Side chains at the interface of a FliJ minibinder

A lone phenylalanine stands out among the leucines, alanines and polar residues of a helical site on the flagellar FliJ protein from a Planctomycetaceae bacterium. This protein is our target, and the binder is a helical miniprotein of 66 residues. All structures and binding effects here are computed, and none is measured.

Target sequence: MKIPPFRLQAPLRYRSHQRDLVRGFLAEALAELNRCQLEVERLERDKELALEDLVQATRPGSLNVDHAVTQRIHIGQLKSMILDAERLVHLAEDQVDLCRRALVLADQKVKSLENLEEQDRIAFIQKQEQKESREREDNWLSINAFQR

Starting binder: EKERLIKFFIKMVKFILKFMDDDDEDSIELAKEFRKILERYSPNDDNDPLKKEVRDVAKEVKKKVE

In silico complex, binder last:
Amino acid sequence: MKIPPFRLQAPLRYRSHQRDLVRGFLAEALAELNRCQLEVERLERDKELALEDLVQATRPGSLNVDHAVTQRIHIGQLKSMILDAERLVHLAEDQVDLCRRALVLADQKVKSLENLEEQDRIAFIQKQEQKESREREDNWLSINAFQR
Amino acid sequence: EKERLIKFFIKMVKFILKFMDDDDEDSIELAKEFRKILERYSPNDDNDPLKKEVRDVAKEVKKKVE
Repeated sequence: MKIPPFRLQAPLRYRSHQRDLVRGFLAEALAELNRCQLEVERLERDKELALEDLVQATRPGSLNVDHAVTQRIHIGQLKSMILDAERLVHLAEDQVDLCRRALVLADQKVKSLENLEEQDRIAFIQKQEQKESREREDNWLSINAFQR
Repeated sequence: EKERLIKFFIKMVKFILKFMDDDDEDSIELAKEFRKILERYSPNDDNDPLKKEVRDVAKEVKKKVE
């Protein structure tokens, strides 16, 4: 038995494609967030190493004034860079949030059309059952009237 | 870094605006959030071409919300 094509099939394909593209944007946003988070981690490790080096440069009997000054300047630069990198993490987080919210909307639009498709399928099946029931009754009545 | 994030954000906003042809309240609210974030992170330098792009996209969002 042939079920007719869903009359909104083209809009359904279009909305499904849009949902797939939004998923792609979300994946890109998540990758960017991870990249930003890794940069903060890298800068924090660099700062930890610079702090350890400063401790060695300022030990009694081992004092290296030029190196200690250089490392204090470097640590200050790293602190500033970490603050900037953390701001970028927040921007990337906002991006991910907005992509997720866009995906919810895209999914709702697809689900709405899928619900209509299911309703059409059910209605068609019910109509066929009613038509077939009437045809069986008509055939029965025709046979009985013809015989006497 | 910031420039790359802003450019990706602009691209995504433009795509979402085409997608949000409906007047539903959720789409309008999302568009307002996009505009808010774009304006918040707009470059301060008037000569930066990204500032113009952010302004143009924010105007598009405002039109959709209206």

Binder helix 1 surrounds that phenylalanine, target F25, with F8, K11, M12 and F15. Helix 2 lies along target L91, L98 and L105. Every mutation is in the binder, and each mutant is built on and compared with the baseline, the best design so far.

We begin with F34->A, I37->L and Y41->F in helix 2, where F34 touches target L98, I37 touches target D94 and L98, and Y41 rests on target L91. Predicted binding is about the same, so the baseline stays. Each replacement keeps its predecessor's partners, although a neutral total can conceal opposing effects.

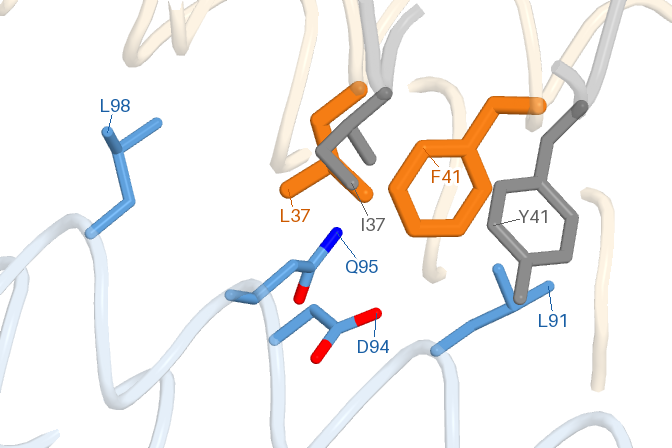
I37->L and Y41->F near target L91, D94 and L98, with old side chains in gray, new ones in orange and target residues in blue. These views use one predicted model apiece and draw its polar contacts as dashes; the text counts only contacts that most of the models share.

F8->L replaces a ring that lies against target F25, E28, A29 and Q95. The calculation has no real preference, and F8 remains. Leucine loses target F25 but reaches the others, suggesting that this ring-to-ring contact is dispensable.

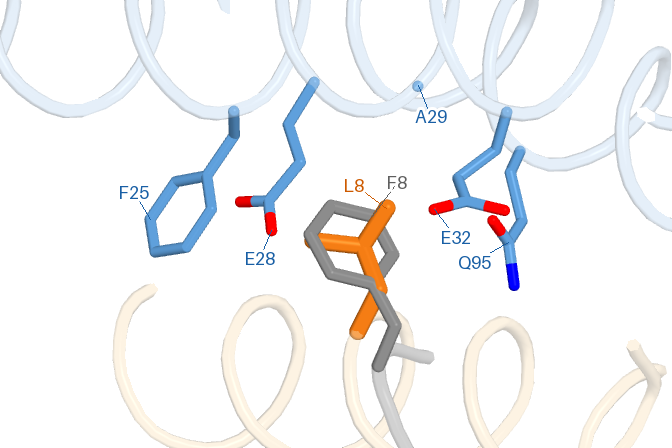
F8->L with target F25, E28, A29 and Q95.

Now take F34->A alone, removing the ring beside target L98. This mutant ranks better and becomes the baseline. Alanine still touches target L98, binder L30 now joins it there, and binder Y41 gains a hydrogen bond to target D94. A small side chain may let helix 2 settle more comfortably. The benefit was apparently cancelled earlier by I37->L, Y41->F or both.

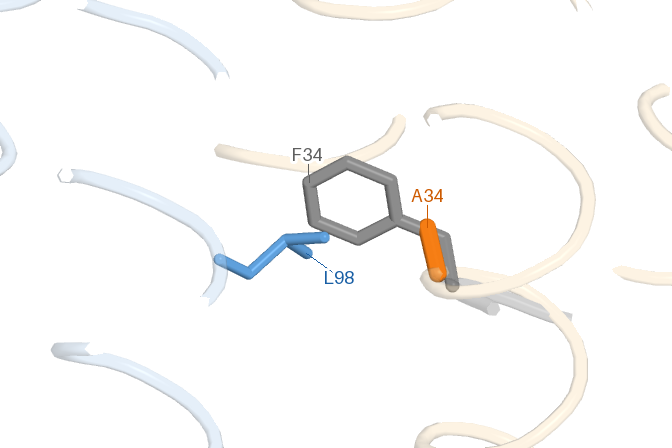
F34->A beside target L98.

The next mutant combines E1->H, F8->Y and L30->I. E1 only grazes target L88, F8 sits in the patch by target F25 and Q95, and L30 meets target L98, R101 and A102. Predicted binding is weaker, and the set is dropped. Tyrosine hydrogen-bonds to the backbone of target F25 but leaves Q95, isoleucine adds target L105, and histidine stays peripheral. Binder A34 also loses target L98. We cannot assign the loss to one mutation.

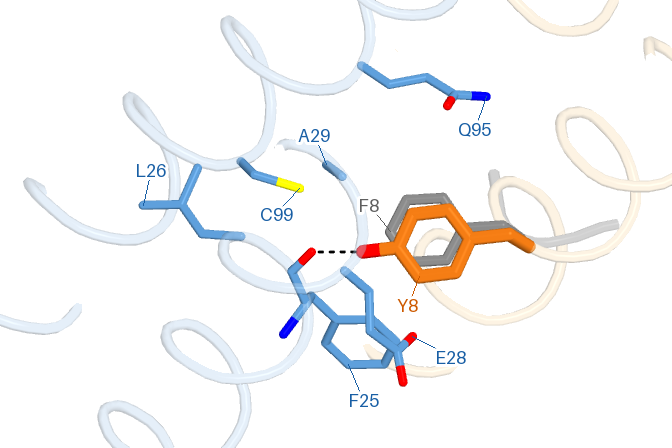
F8->Y among target F25, E28, A29 and Q95.

F8->A cuts the ring facing target F25, E28, A29 and Q95 back to a methyl group. The ranking hardly moves, and the baseline is retained. Alanine makes no lasting contact with the target, so a residue that looks well packed can evidently contribute little net benefit.

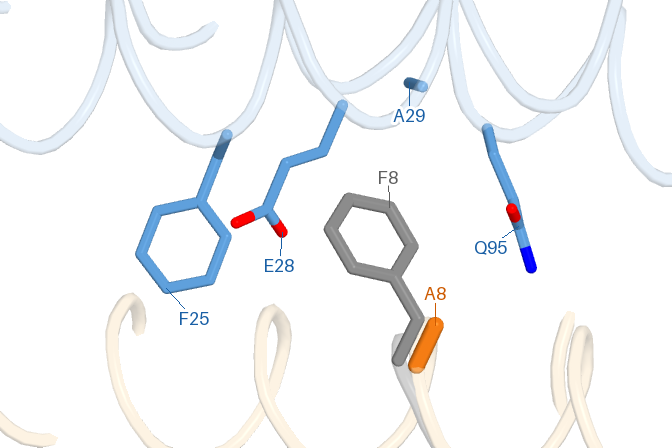
F8->A facing target F25, E28, A29 and Q95.

Consider L5->Y together with F8->Y. L5 lies against target E32, L88 and L91, with a backbone hydrogen bond to Q95, while F8 sits a turn away by target F25. The modelled interface deteriorates, and neither is kept. Y5 hydrogen-bonds to target E32 but loses the bond to Q95, and Y8 bonds to target E28 and the F25 backbone. Binder F9 and E33 lose target L98. The new hydrogen bonds may not repay the disturbed packing and the cost of taking polar groups out of water.

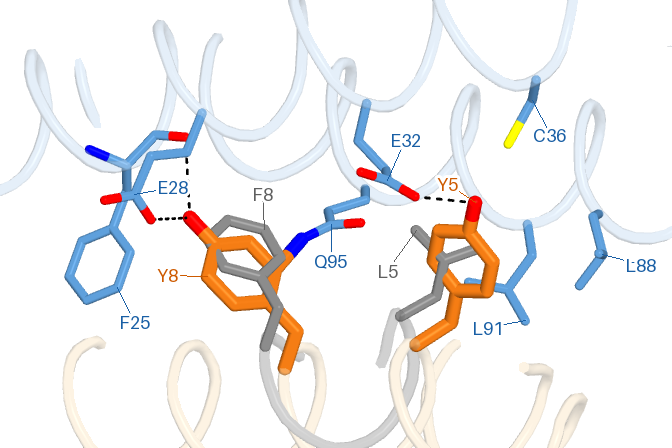
L5->Y and F8->Y with target F25, E28, E32, L88 and Q95.

Binder R4 forms a salt bridge with target E32 but also lies near the positive target R35. With R4->Y, predicted binding is essentially unchanged, so arginine stays. Tyrosine leans on target E32 and hydrogen-bonds to E28. Giving up both an attraction and a repulsion plausibly makes an even trade.

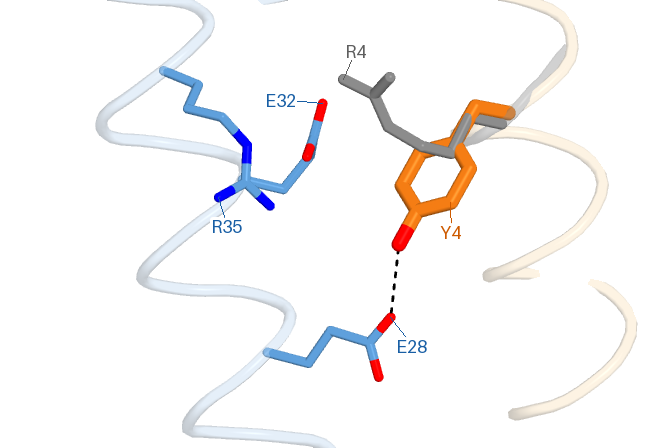
R4->Y near target E28, E32 and R35.

L30->I, on its own, moves the branch point of a side chain touching target L98, R101 and A102. It ranks level with the baseline and is not adopted. Isoleucine exchanges target A102 for L105, one nonpolar neighbor for another. This points suspicion for the earlier three-part loss toward E1->H or F8->Y.

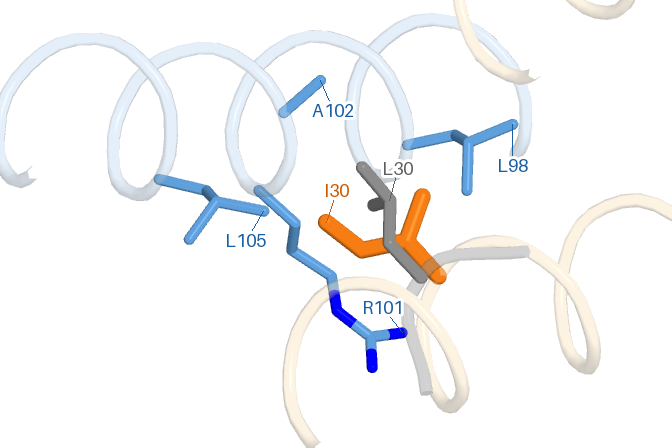
L30->I against target L98, R101, A102 and L105.

E1->S and F19->W alter opposite ends of helix 1. In the baseline, E1 brushes target L88 and F19 contacts only target Q18. The pair is favored by the calculation and carried forward. Tryptophan spans target Q18, A102, L105, A106 and K109, whereas serine just skims target E32 and L88. The larger ring bridging the target's helices is the likelier cause, but neither mutation is tested alone.

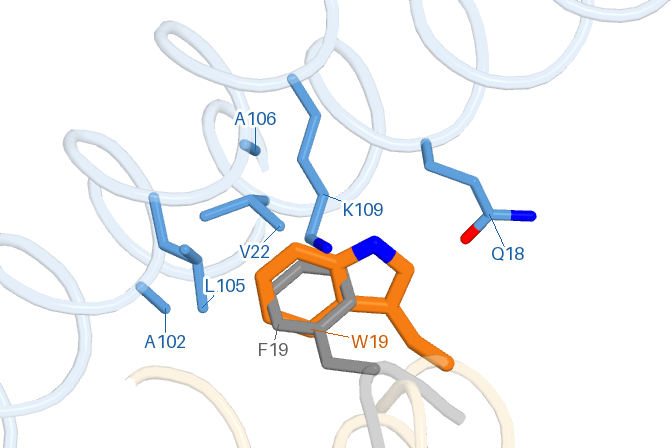
F19->W with target Q18, A102, L105, A106 and K109.

D26->N removes the charge from a residue resting on target L105. The modelled interface is neither better nor worse, and D26 stays. Asparagine, of similar shape, makes the same contact, so the charge seems unimportant here.

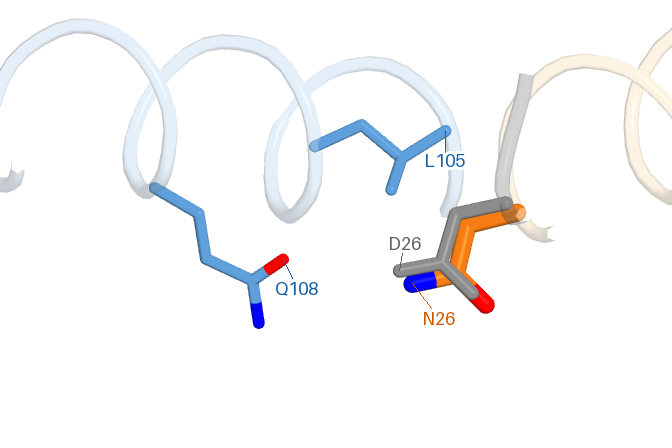
D26->N beside target L105 and Q108.

E33->R reverses the charge of a residue that touches target L98 and forms a salt bridge with R101. Predicted binding holds steady, leaving the baseline in place. Arginine lies against both target residues despite the like charge of R101. Salt bridges exposed to water are often worth little, and packing may make up the difference.

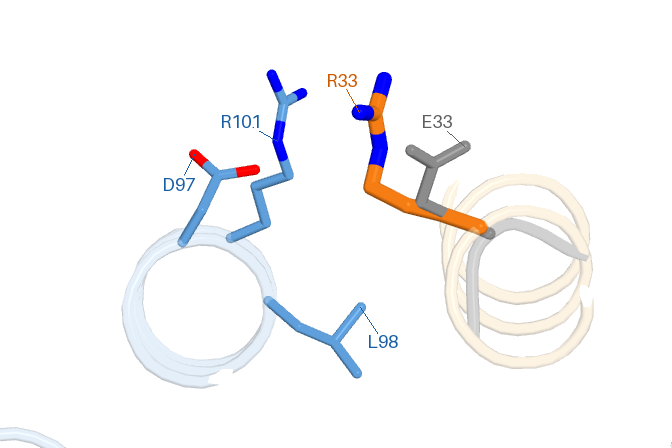
E33->R near target D97, L98 and R101.

At the binder's N terminus, S1->I replaces a residue in only glancing contact with target E32 and L88. The mutation is predicted to impair binding and is discarded. Isoleucine does settle against target L88, and binder F15 gains target Q18, so the contacts do not explain the result.

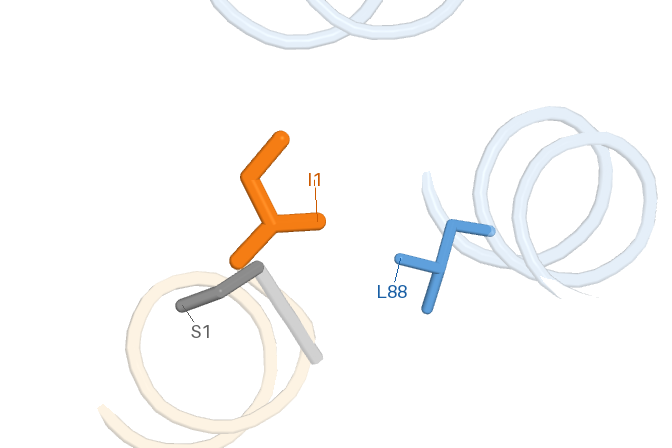
S1->I beside target L88.

Next come E33->A, Y41->F and E60->Q. E33 meets target L98 and R101, Y41 touches target L91 and hydrogen-bonds to D94, and E60 in helix 3 has no regular partner on the target. The mutant ranks worse and is set aside. Alanine nearly loses contact, phenylalanine keeps target L91 without the hydrogen bond, and glutamine remains off the interface. Since E33->R gave up the salt bridge harmlessly, the missing tyrosine hydroxyl or the reduced packing at position 33 is a likelier cause.

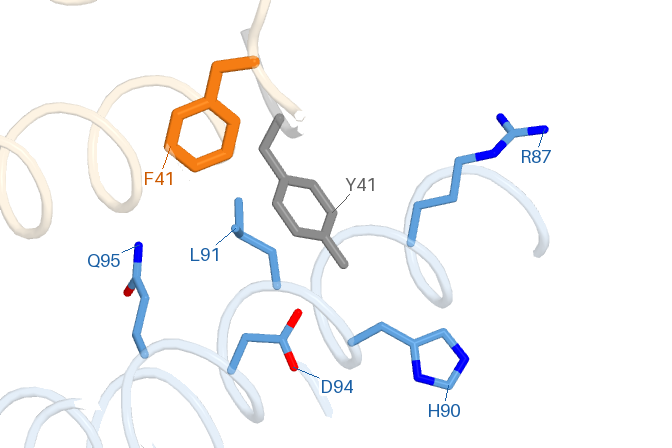
Y41->F with target H90, L91 and D94.

L5->I and A34->E change a leucine nestled among target E32, C36, L88 and L91 and the alanine beside target L98. Predicted binding is much weaker, and the baseline stands. Isoleucine loses target C36 and leans on Q95, while glutamate still meets target L98. Farther off, binder Y41 loses its bond to target D94, and binder W19 loses target A102 and L105. A charge pressed against leucine may shift the binder, though the β-branched isoleucine could also contribute.

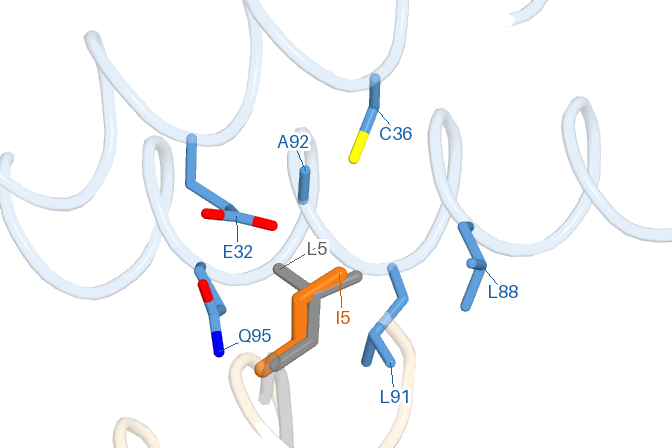
L5->I among target E32, C36, L88, L91 and Q95.

Another mutant brings together F8->V, F9->M and A34->L. F8 occupies the patch by target F25, F9 touches target Q95 and L98, and A34 also faces L98. The calculation strongly disfavors the combination, which is dropped. Valine retains only target E28 and Q95, methionine trades target L98 for L91, and leucine stays on target L98. Renewed bulk at position 34 would fit the earlier results, but its effect is not isolated.

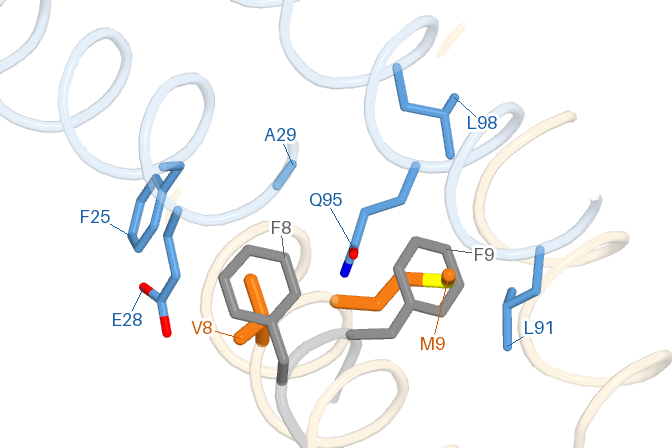
F8->V and F9->M with target F25, E28, L91, Q95 and L98.

R4->Y, F15->W and E33->Q replace the salt-bridge partners of target E32 and R101, along with a ring lying on target L21, V22 and F25. The ranking is much as before, and none is retained. Tryptophan gives up target L21 and hydrogen-bonds to Q18, tyrosine bonds to target E28, and glutamine bonds to target D97 and R101. The new polar contacts appear only to balance what is lost.

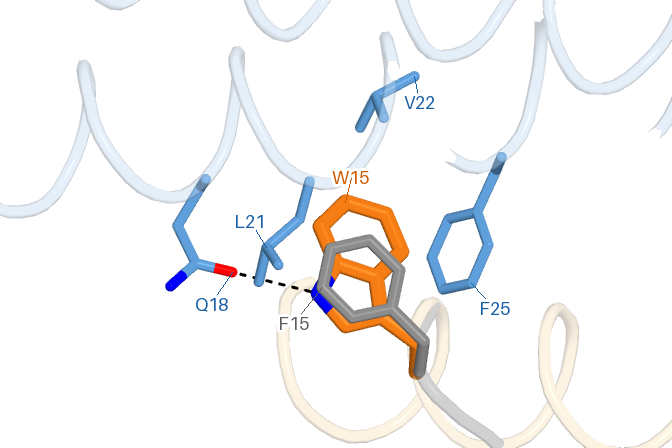
F15->W against target Q18, L21, V22 and F25.

R4->K and Y41->K put lysines in place of the arginine paired with target E32 and the tyrosine on target L91 and D94. The modelled interface deteriorates sharply, so both are rejected. K4 loses the salt bridge yet remains near the positive target R35. K41 touches target L91 but makes no hydrogen bond to D94. Unlike R4->Y, this keeps the repulsion without the attraction, and losing the tyrosine may add to the cost.

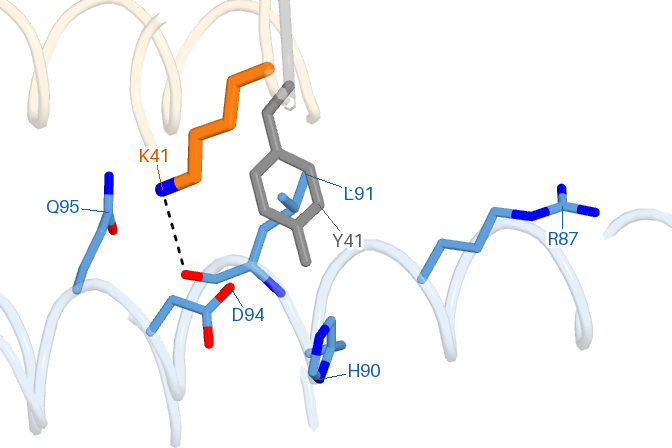
Y41->K near target R87, L91 and D94.

F8->W enlarges the ring that contacts target F25, E28, A29 and Q95. There is no appreciable change in predicted binding, and phenylalanine stays. Tryptophan adds target C99 and a hydrogen bond to E28, while binder M12 loses target L98. As with alanine and leucine, size at position 8 seems to matter little.

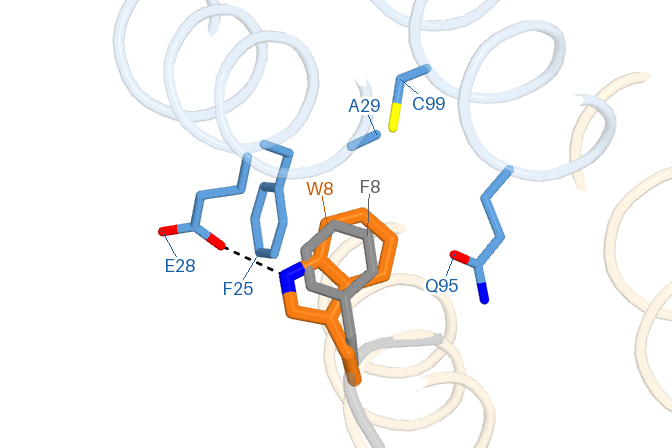
F8->W with target F25, E28, Q95 and C99.

F9->M, K11->R and M12->I rework the middle of helix 1. F9 touches target Q95 and L98, K11 lies on target F25, and M12 reaches target F25, L98 and C99. Predicted binding is stronger, and this becomes the baseline. Arginine keeps target F25 and forms a salt bridge with E28, isoleucine fits among target F25, Q95 and C99, and methionine retains target Q95. Positions 9 and 12 both release target L98, which binder I37 picks up. The salt bridge and the repacking may both help, but their shares are unknown.

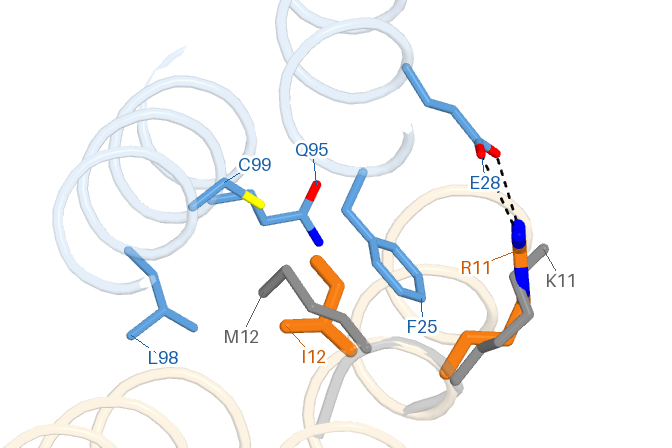
M12->I and K11->R with target F25, E28, Q95 and C99.

That mutant is the best design overall and ranks far better than the start, with a confidently predicted interface. It carries E1->S, F9->M, K11->R, M12->I, F19->W and F34->A.

Final binder: SKERLIKFMIRIVKFILKWMDDDDEDSIELAKEARKILERYSPNDDNDPLKKEVRDVAKEVKKKVE

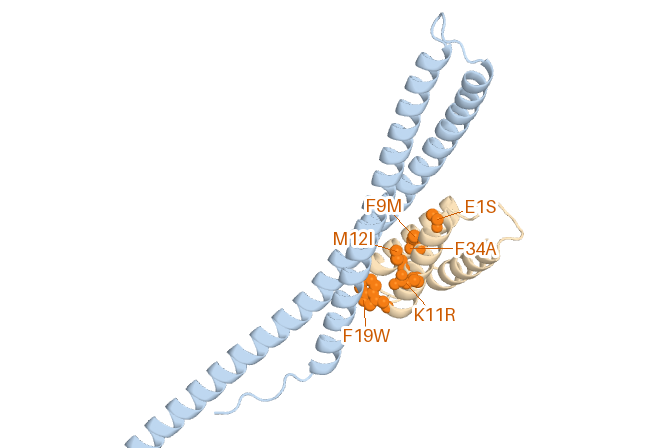
The whole final complex, with the target in pale blue, the binder in pale orange and side chains that differ from the start as orange spheres.

Against this target, the predictions favor nonpolar packing with polar partners along its edges. Binder R11, I12 and F15 enclose target F25, binder L5 covers target L88 and L91, and a large aromatic at position 19 bridges from target Q18 to L105 and A106. Arginines at 4 and 11 pair with target E32 and E28. On helix 2, the clearest preference is for a small residue, alanine, at 34, flanked by aliphatic side chains at 30 and 37 around target L98. Tyrosine appears to suit position 41, offering a ring to target L91 and a hydroxyl to D94.

The calculation tolerates several substitutions at binder positions 8 and 33, and conservative ones at 26 and 30. It disfavors isoleucine at position 1. On the less certain evidence of combined mutations, it also favors avoiding bulk or charge at 34, loss of the tyrosine at 41, lysine at 4, tyrosine or isoleucine at 5, and tyrosine or valine at 8.